# Recognition of nitrogen regulatory protein P-II by a minibinder

The surface that the binder covers on nitrogen regulatory protein P-II from *Thiomicrospira* is made of helical segments and neighbouring loops, where hydrophobic side chains lie among polar and charged ones. The binder is a helical protein of 88 residues.

Target sequence: MDNLCNQKLVQIITSNILDTRIKKIFKKLAINSYTNLSVNGEGDSGLQSGHFDADSNVMFMVMVSEAKFEPLIAELNRDIEKGYHHFVFSLNAEVHSPKKCRPGTK

Starting binder: MSKKEKKRRRIRAQQRALEAAARVLIDDDLDPGDEEVQRKRAASREVLYGLARGALGPEFESMHVDPNDPEQLAHLAELVMERLKRMQ

Co-folded model of the target and the binder:
């Protein structure tokens, strides 16, 4: 059984056009809870030094157990290998909401 | 409605059409042997290319985008979207 008190927070930044590809990966893996939001950023590139339009990108934030983490990363990497640009990173997270995860419980 | 508001409304409509067309072209779940899917993809490519000619002009003509490569079509759509947003 996965430890619900320790999970991975996976963050995925991609273009608005590619958002349906991310959602299909989540559906394939039965990942039913995630948050997404419009994001902006600035970066240097040889073609576009300066600004990117703020409404061009989406970030997905999803908490997954270790059991779903490796399959999720594998699907995202498969998509990246096809040439779809997704920026993916993760953090270890301690979950405190369930009572069993709070100090003073086993 | 002011001229500026009419222009913004037109650009937003182009953005919605671009997103819809691109999403059809990058959808790996659609059956490539299905005649209805083939017609929808052909129509979506025509929308994308029309918007690309308008937004990118000669830059588009020099790109030589492979119409059968969904990653190249997605990249084209992203460039067109960025140009449309700068025009607002």
């Amino acid at each position: 059984m996965d430890n619900l008190c320790n999970q991975k927070l996976v963050q995925i930044i991609t273009s608005n056009i590619l958002d349906t590809r991310i959602k299909k990966i989540f559906k394939k893996l039965a990942i039913n809870s995630y948050t997404n939001l419009s994001v902006n950023g600035e970066g240097d590139s040889g073609l576009q030094s300066g600004h990117f339009d703020a409404d061009s990108n989406v970030m997905f934030m999803v908490m997954v157990s270790e059991a779903k983490f490796e399959p999720l990363i594998a699907e995202l990497n498969r998509d990246i290998e096809k040439g779809y640009h997704h920026f993916v990173f993760s953090l270890n997270a301690e979950v405190h909401s369930p009572k069993k995860c709070r100090p003073g419980t086993k | 409605m002011s001229k500026k508001e009419k222009k913004r409304r037109r650009i937003r409509a182009q953005q919605r059409a671009l997103e819809a067309a691109a999403r059809v072209l990058i959808d790996d779940d659609l059956d490539p042997g299905d005649e209805e899917v083939q017609r929808k993809r052909a129509a979506s490519r025509e929308v994308l290319y029309g918007l690309a000619r308008g937004a990118l002009g000669p830059e588009f003509e020099s790109m030589h985008v492979d119409p059968n490569d969904p990653e190249q079509l997605a990249h084209l759509a992203e460039l067109v979207m960025e140009r449309l947003k700068r025009m607002q």

All structures are computed, and every effect described rests on a model's assessment of the interface, not on measurement. Each candidate is made from and compared with the working design, the best sequence up to that point.

## 1. D28Y

Binder D28, in the loop after helix 1, forms salt bridges with target R21 and K82. Following D28Y, the complex is predicted to be less stable. No reliable pose emerges, but a neutral tyrosine presumably cannot replace a carboxylate shared by two basic side chains.

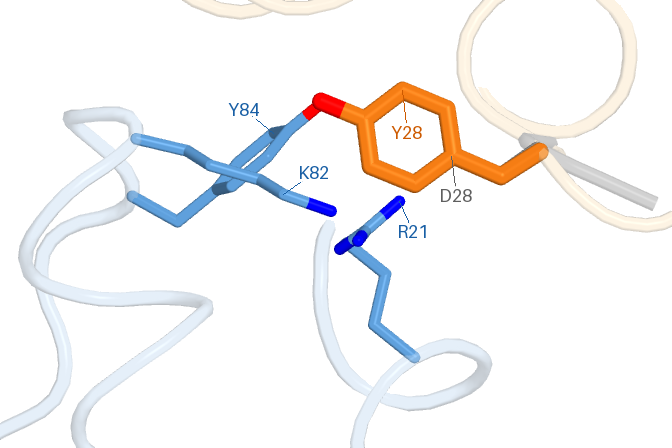
D28Y with target R21, K82 and Y84, showing the old side chain in gray, the new in orange and target residues in blue. These views use one predicted model apiece and draw its polar contacts as dashes; only those that persist from model to model count as bonds in the text.

## 2. P70W

Binder P70, in helix 4, only grazes target Y84. P70W is predicted to leave binding about as it is. The tryptophan rests against target G83 and Y84, while the pose shifts and binder I26 loses its hold on target R21. Gains and losses may cancel, and the substitution is not kept.

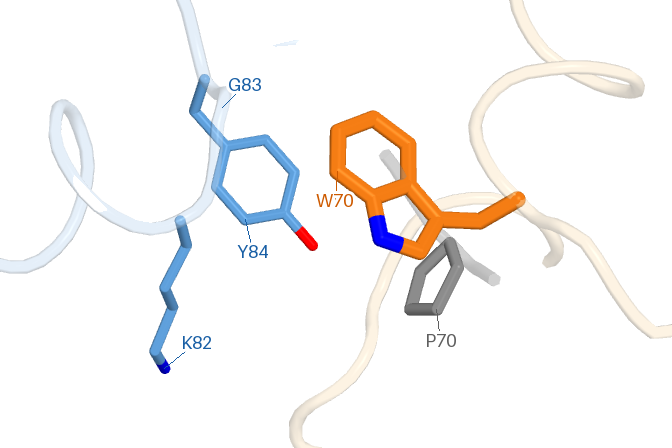
P70W with target K82, G83 and Y84.

## 3. E78A

In helix 4, binder E78 lies against target S15 and hydrogen-bonds to it. In predicted binding, the E78A variant is impaired. Its placement is uncertain, though alanine probably lacks the reach and polarity to engage the serine.

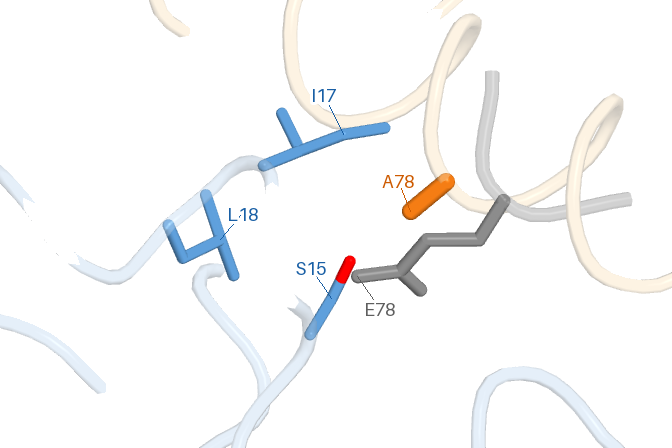
E78A with target S15, I17 and L18.

## 4. D27Q

Binder loop residue D27 makes a salt bridge with target K24. Modelled binding after D27Q is weaker, with no dependable pose. Glutamine is polar but neutral, which suggests that the charge matters here.

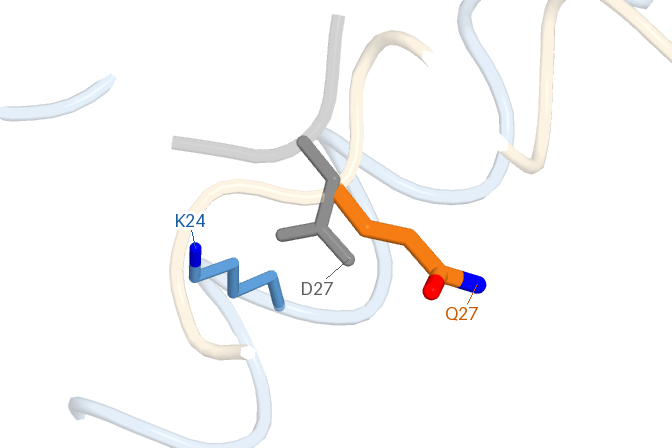
D27Q with target K24.

## 5. A22L

Binder A22, in helix 1, sits against target I17. Following A22L, the computed complex is less stable. The new contacts are unresolved, but a space that fits a methyl group may be too tight for leucine.

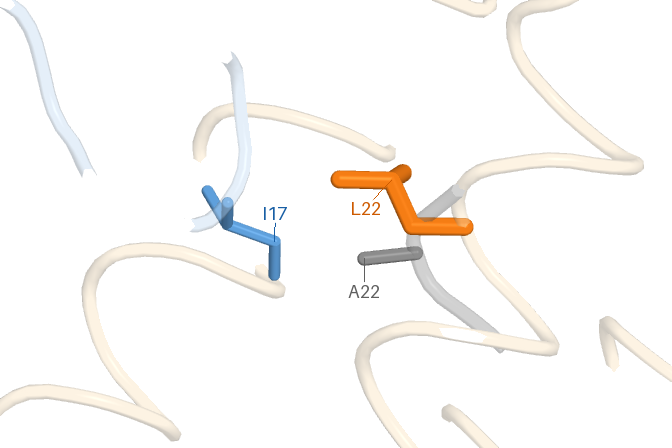
A22L with target I17.

## 6. P70I and R86Y

At opposite ends of helix 4, binder P70 and R86 brush target Y84 and H51, respectively. Together, P70I and R86Y are expected to weaken binding. Without a trustworthy pose, the contacts offer no explanation, and neither substitution can be singled out.

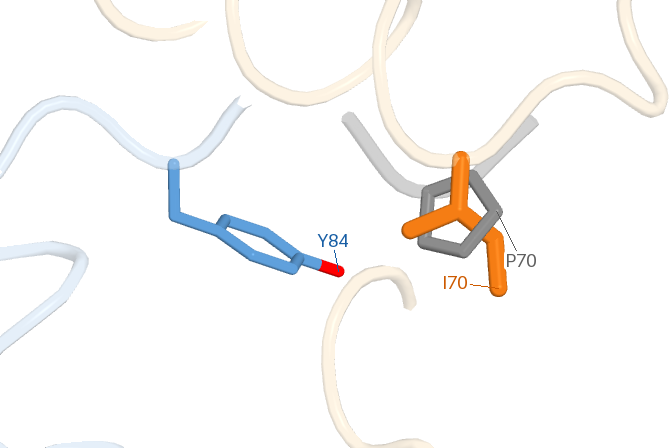
P70I with target Y84.

## 7. I26F and K85E

Binder I26, in helix 1, nestles among target I17, L18, R21 and Y84, and its backbone hydrogen-bonds to R21. Binder K85, in helix 4, hydrogen-bonds to the backbone of target D55. The variant with I26F and K85E is impaired in predicted binding, and its pose is unclear. The ring may crowd its neighbours, the glutamate may repel target D55, or both.

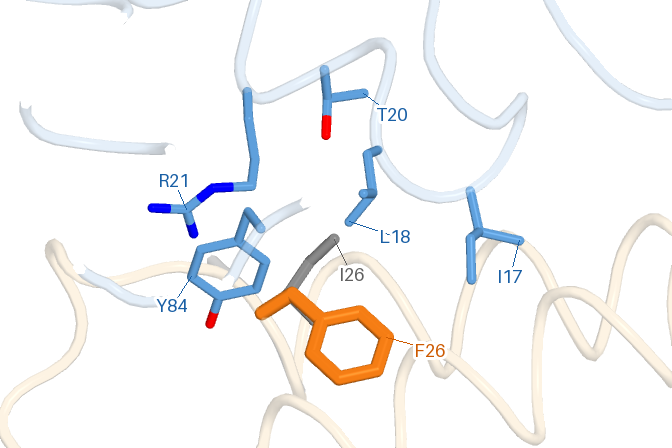
I26F with target I17, L18, T20, R21 and Y84.

## 8. A77I and E78T

In helix 4, binder A77 lightly touches target I17, and binder E78 hydrogen-bonds to target S15. Computed binding after A77I and E78T is far weaker, and the binder cannot be placed with confidence. Threonine, like alanine, may be too short at position 78, and isoleucine may be too bulky at 77, but the effects cannot be separated.

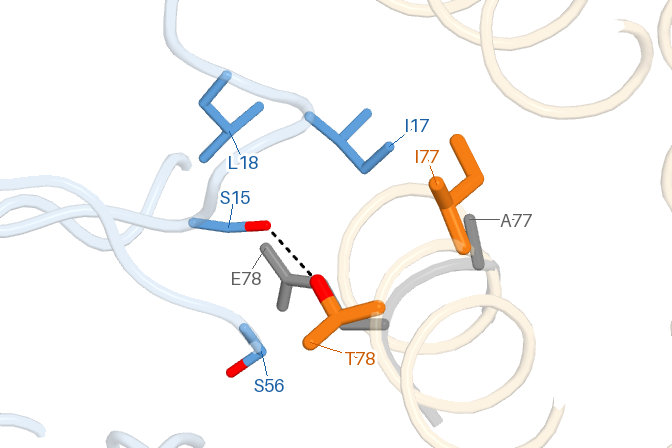
A77I and E78T with target S15, I17, L18 and S56.

## 9. E71V

The working design is still the starting sequence, whose E71, in helix 4, lies against target G83. Following E71V, the complex is predicted to be far more stable.

The valine contacts target K82, G83 and Y84. One helical turn along, binder H75 gains hydrogen bonds to target H85 and the G83 backbone, while binder E78 loses target S15 and binder K85 loses its bond to target D55. A compact nonpolar side chain probably suits this patch because it avoids the cost of stripping water from a carboxylate and lets the helix settle against the target loop. E71V enters the working design.

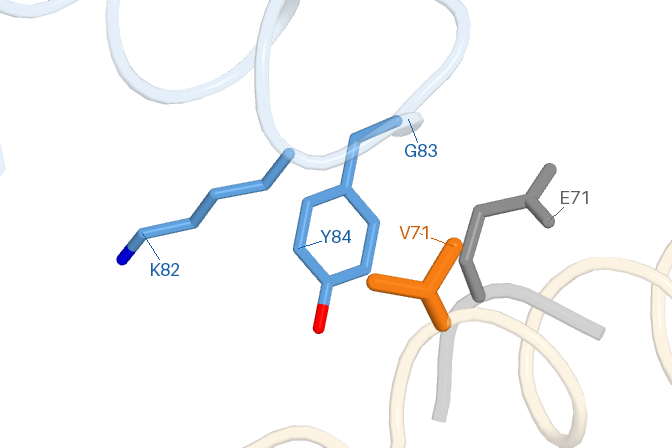
E71V with target K82, G83 and Y84.

## 10. H75I

Binder H75, in helix 4, now rests on target H85 and hydrogen-bonds to it and to the target G83 backbone. The predicted effect of H75I is to weaken binding greatly. Isoleucine finds no lasting contact, and binder V71 loses target K82. Although binder E78 returns to target S15, this apparently cannot make up for the imidazole's hydrogen bonds.

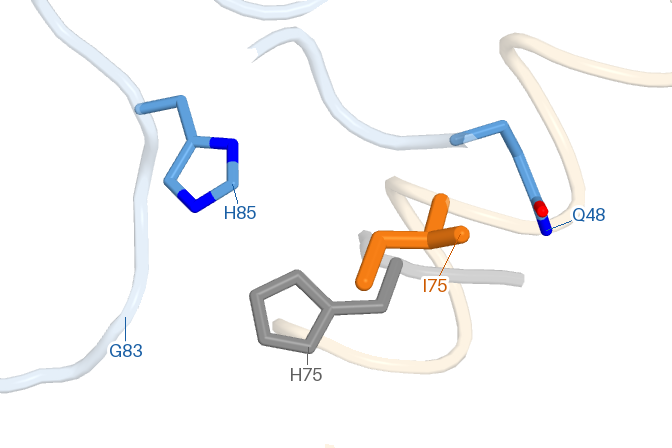
H75I with target Q48, G83 and H85.

## 11. R23Q

From helix 1, binder R23 forms a salt bridge with target D19, hydrogen-bonds to the target N16 backbone and leans on target T20. In modelled binding, the R23Q variant is essentially unchanged. Glutamine keeps only the T20 contact, and among other rearrangements binder E78 moves from target H85 to S15 and I17. The arginine's polar contacts may add little, or their loss may be offset. The working design retains R23.

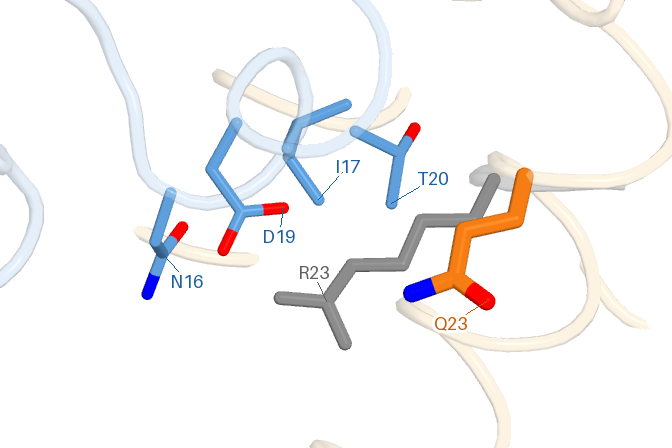
R23Q with target N16, I17, D19 and T20.

## 12. A74I

Binder A74, in helix 4, sits against target Y84. Binding after A74I is predicted to be much weaker. Isoleucine reaches target I17 and L18 as well as Y84, yet binder H75 and E78 lose their hydrogen bonds to target H85, and binder V71 loses target K82. The added bulk probably wedges the helix away from these partners.

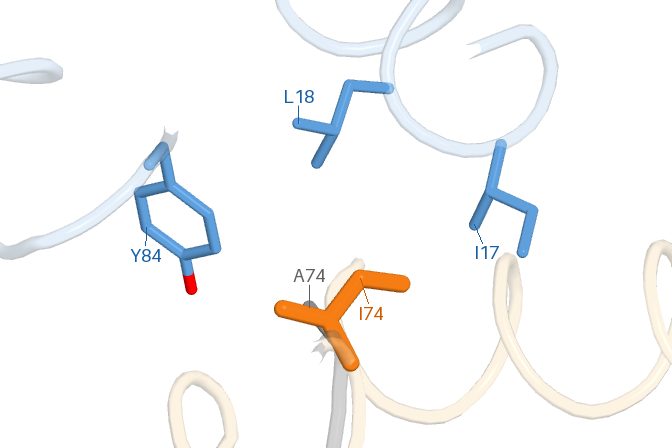
A74I with target I17, L18 and Y84.

## 13. E78H

In the working design, binder E78 on helix 4 hydrogen-bonds to target H85. Following E78H, the modelled complex is about equally stable. Histidine hydrogen-bonds to target S15 and touches target S56, while the pose shifts and binder H75 loses its bond to target G83. Unlike alanine or threonine, histidine may offer enough polar reach, although those were tried before V71 was present. E78 stays.

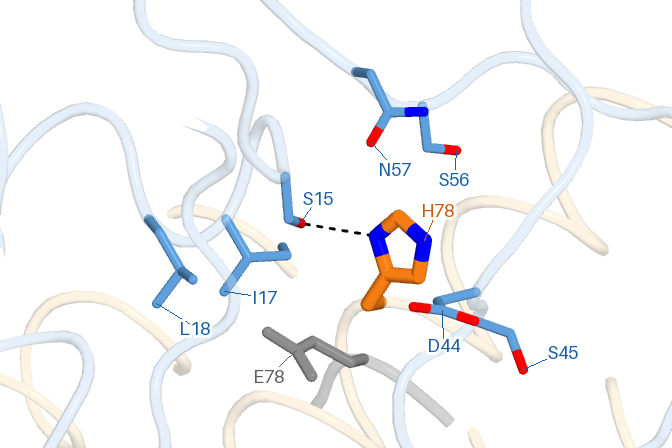
E78H with target S15, I17, L18, D44, S45, S56 and N57.

## 14. E19K and K85V

Binder E19, in helix 1, skims target N16 and I17. Binder K85, in helix 4, now has only glancing contact with target S49, G50 and S56. Together, E19K and K85V are predicted to strengthen binding.

Both new side chains remain peripheral, the lysine near target N16, I17 and D19 and the valine near target S56. Binder L18 gains contact with target I17 and binder E78 regains target S15, while some contacts lapse, including the hydrogen bond from binder H75 to target H85. A positive charge may suit the vicinity of target D19, but the contacts give no clear explanation, and neither substitution is tested alone. Both are carried forward.

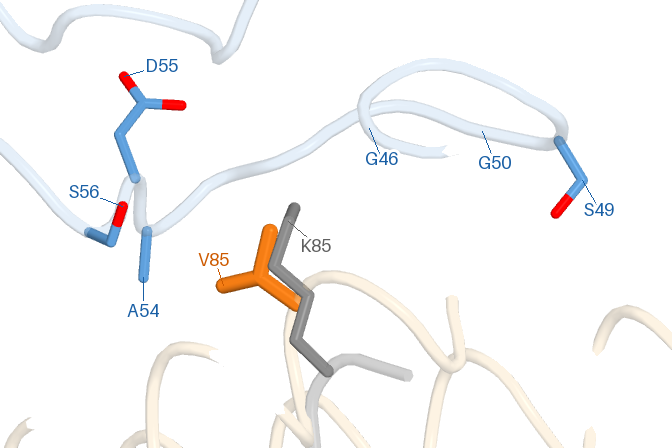
K85V with target G46, S49, G50, A54, D55 and S56.

## 15. M81L

Binder M81, in helix 4, lies against target I17. The M81L variant is about unchanged in computed binding. Leucine keeps that contact and adds target S56, and binder H75 again hydrogen-bonds to target H85. Either of these similarly sized hydrophobic residues seems adequate, and the working design keeps methionine.

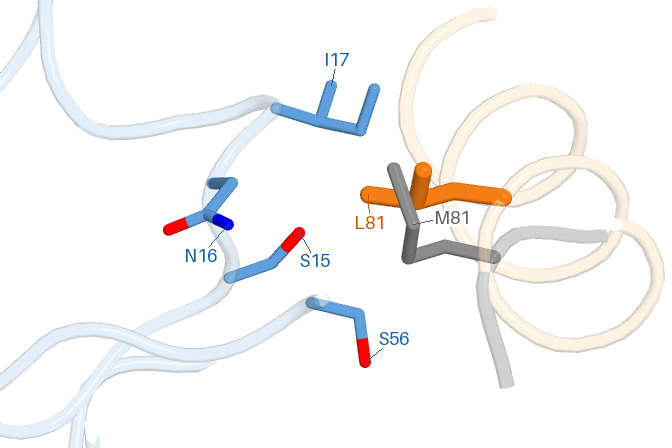
M81L with target S15, N16, I17 and S56.

## 16. I26W and D27Y

Binder I26, at the end of helix 1, touches target L18 and R21, while binder loop residue D27 pairs with target K24. Expected binding after I26W and D27Y is far weaker.

Tryptophan keeps the backbone hydrogen bond to target R21 but lies against target I17 and Y84 instead. Tyrosine has no stable partner, and the salt bridge from binder R23 to target D19 is lost, although binder D28 picks up target K24. Excess bulk and lost charge would both fit candidates 4 and 7, but their shares are unknown. Neither substitution is kept.

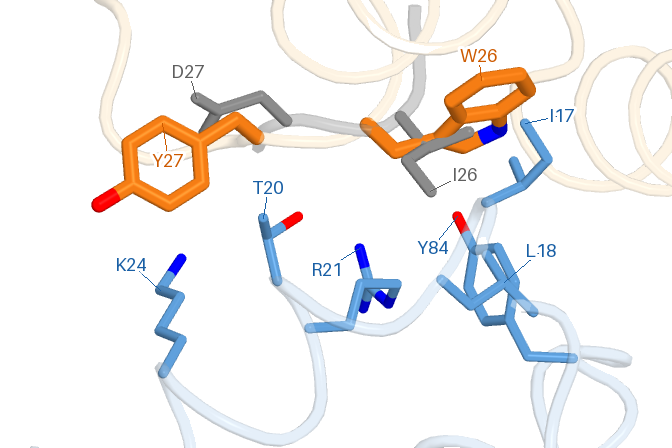
I26W and D27Y with target I17, L18, T20, R21, K24 and Y84.

## The final design and what the target favors

The best design is candidate 14, which carries E19K, E71V and K85V. It is predicted to bind far better than the start, with a confidently modelled interface.

Final binder: MSKKEKKRRRIRAQQRALKAAARVLIDDDLDPGDEEVQRKRAASREVLYGLARGALGPEFESMHVDPNDPVQLAHLAELVMERLVRMQ

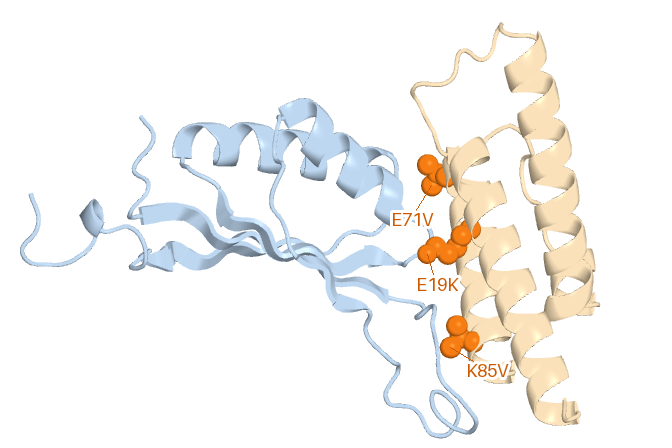
The whole final complex, with the target in pale blue, the binder in pale orange and the side chains changed by E19K, E71V and K85V as orange spheres.

Against target K82 to H85, the predictions favor a compact nonpolar residue at binder position 71, a small alanine at 74 and a hydrogen-bonding histidine at 75. Opposite target R21, K24 and K82, they favor an acidic binder loop, with aspartates at 27 and 28.

Around target I17 and L18, the preferred fit uses binder A22, I26 and A77, with methionine or leucine at 81, though the evidence for 26 and 77 comes only from paired substitutions. Binder position 78 appears to need a polar side chain with some reach, such as glutamate or histidine. Binder position 23 tolerates glutamine, and K19 and V85 are favored as a pair.

The predictions argue against removing the loop's negative charges, giving up the hydrogen bonds at 75, or replacing the closely packed alanines with bulky residues, even when the larger side chain touches more of the target.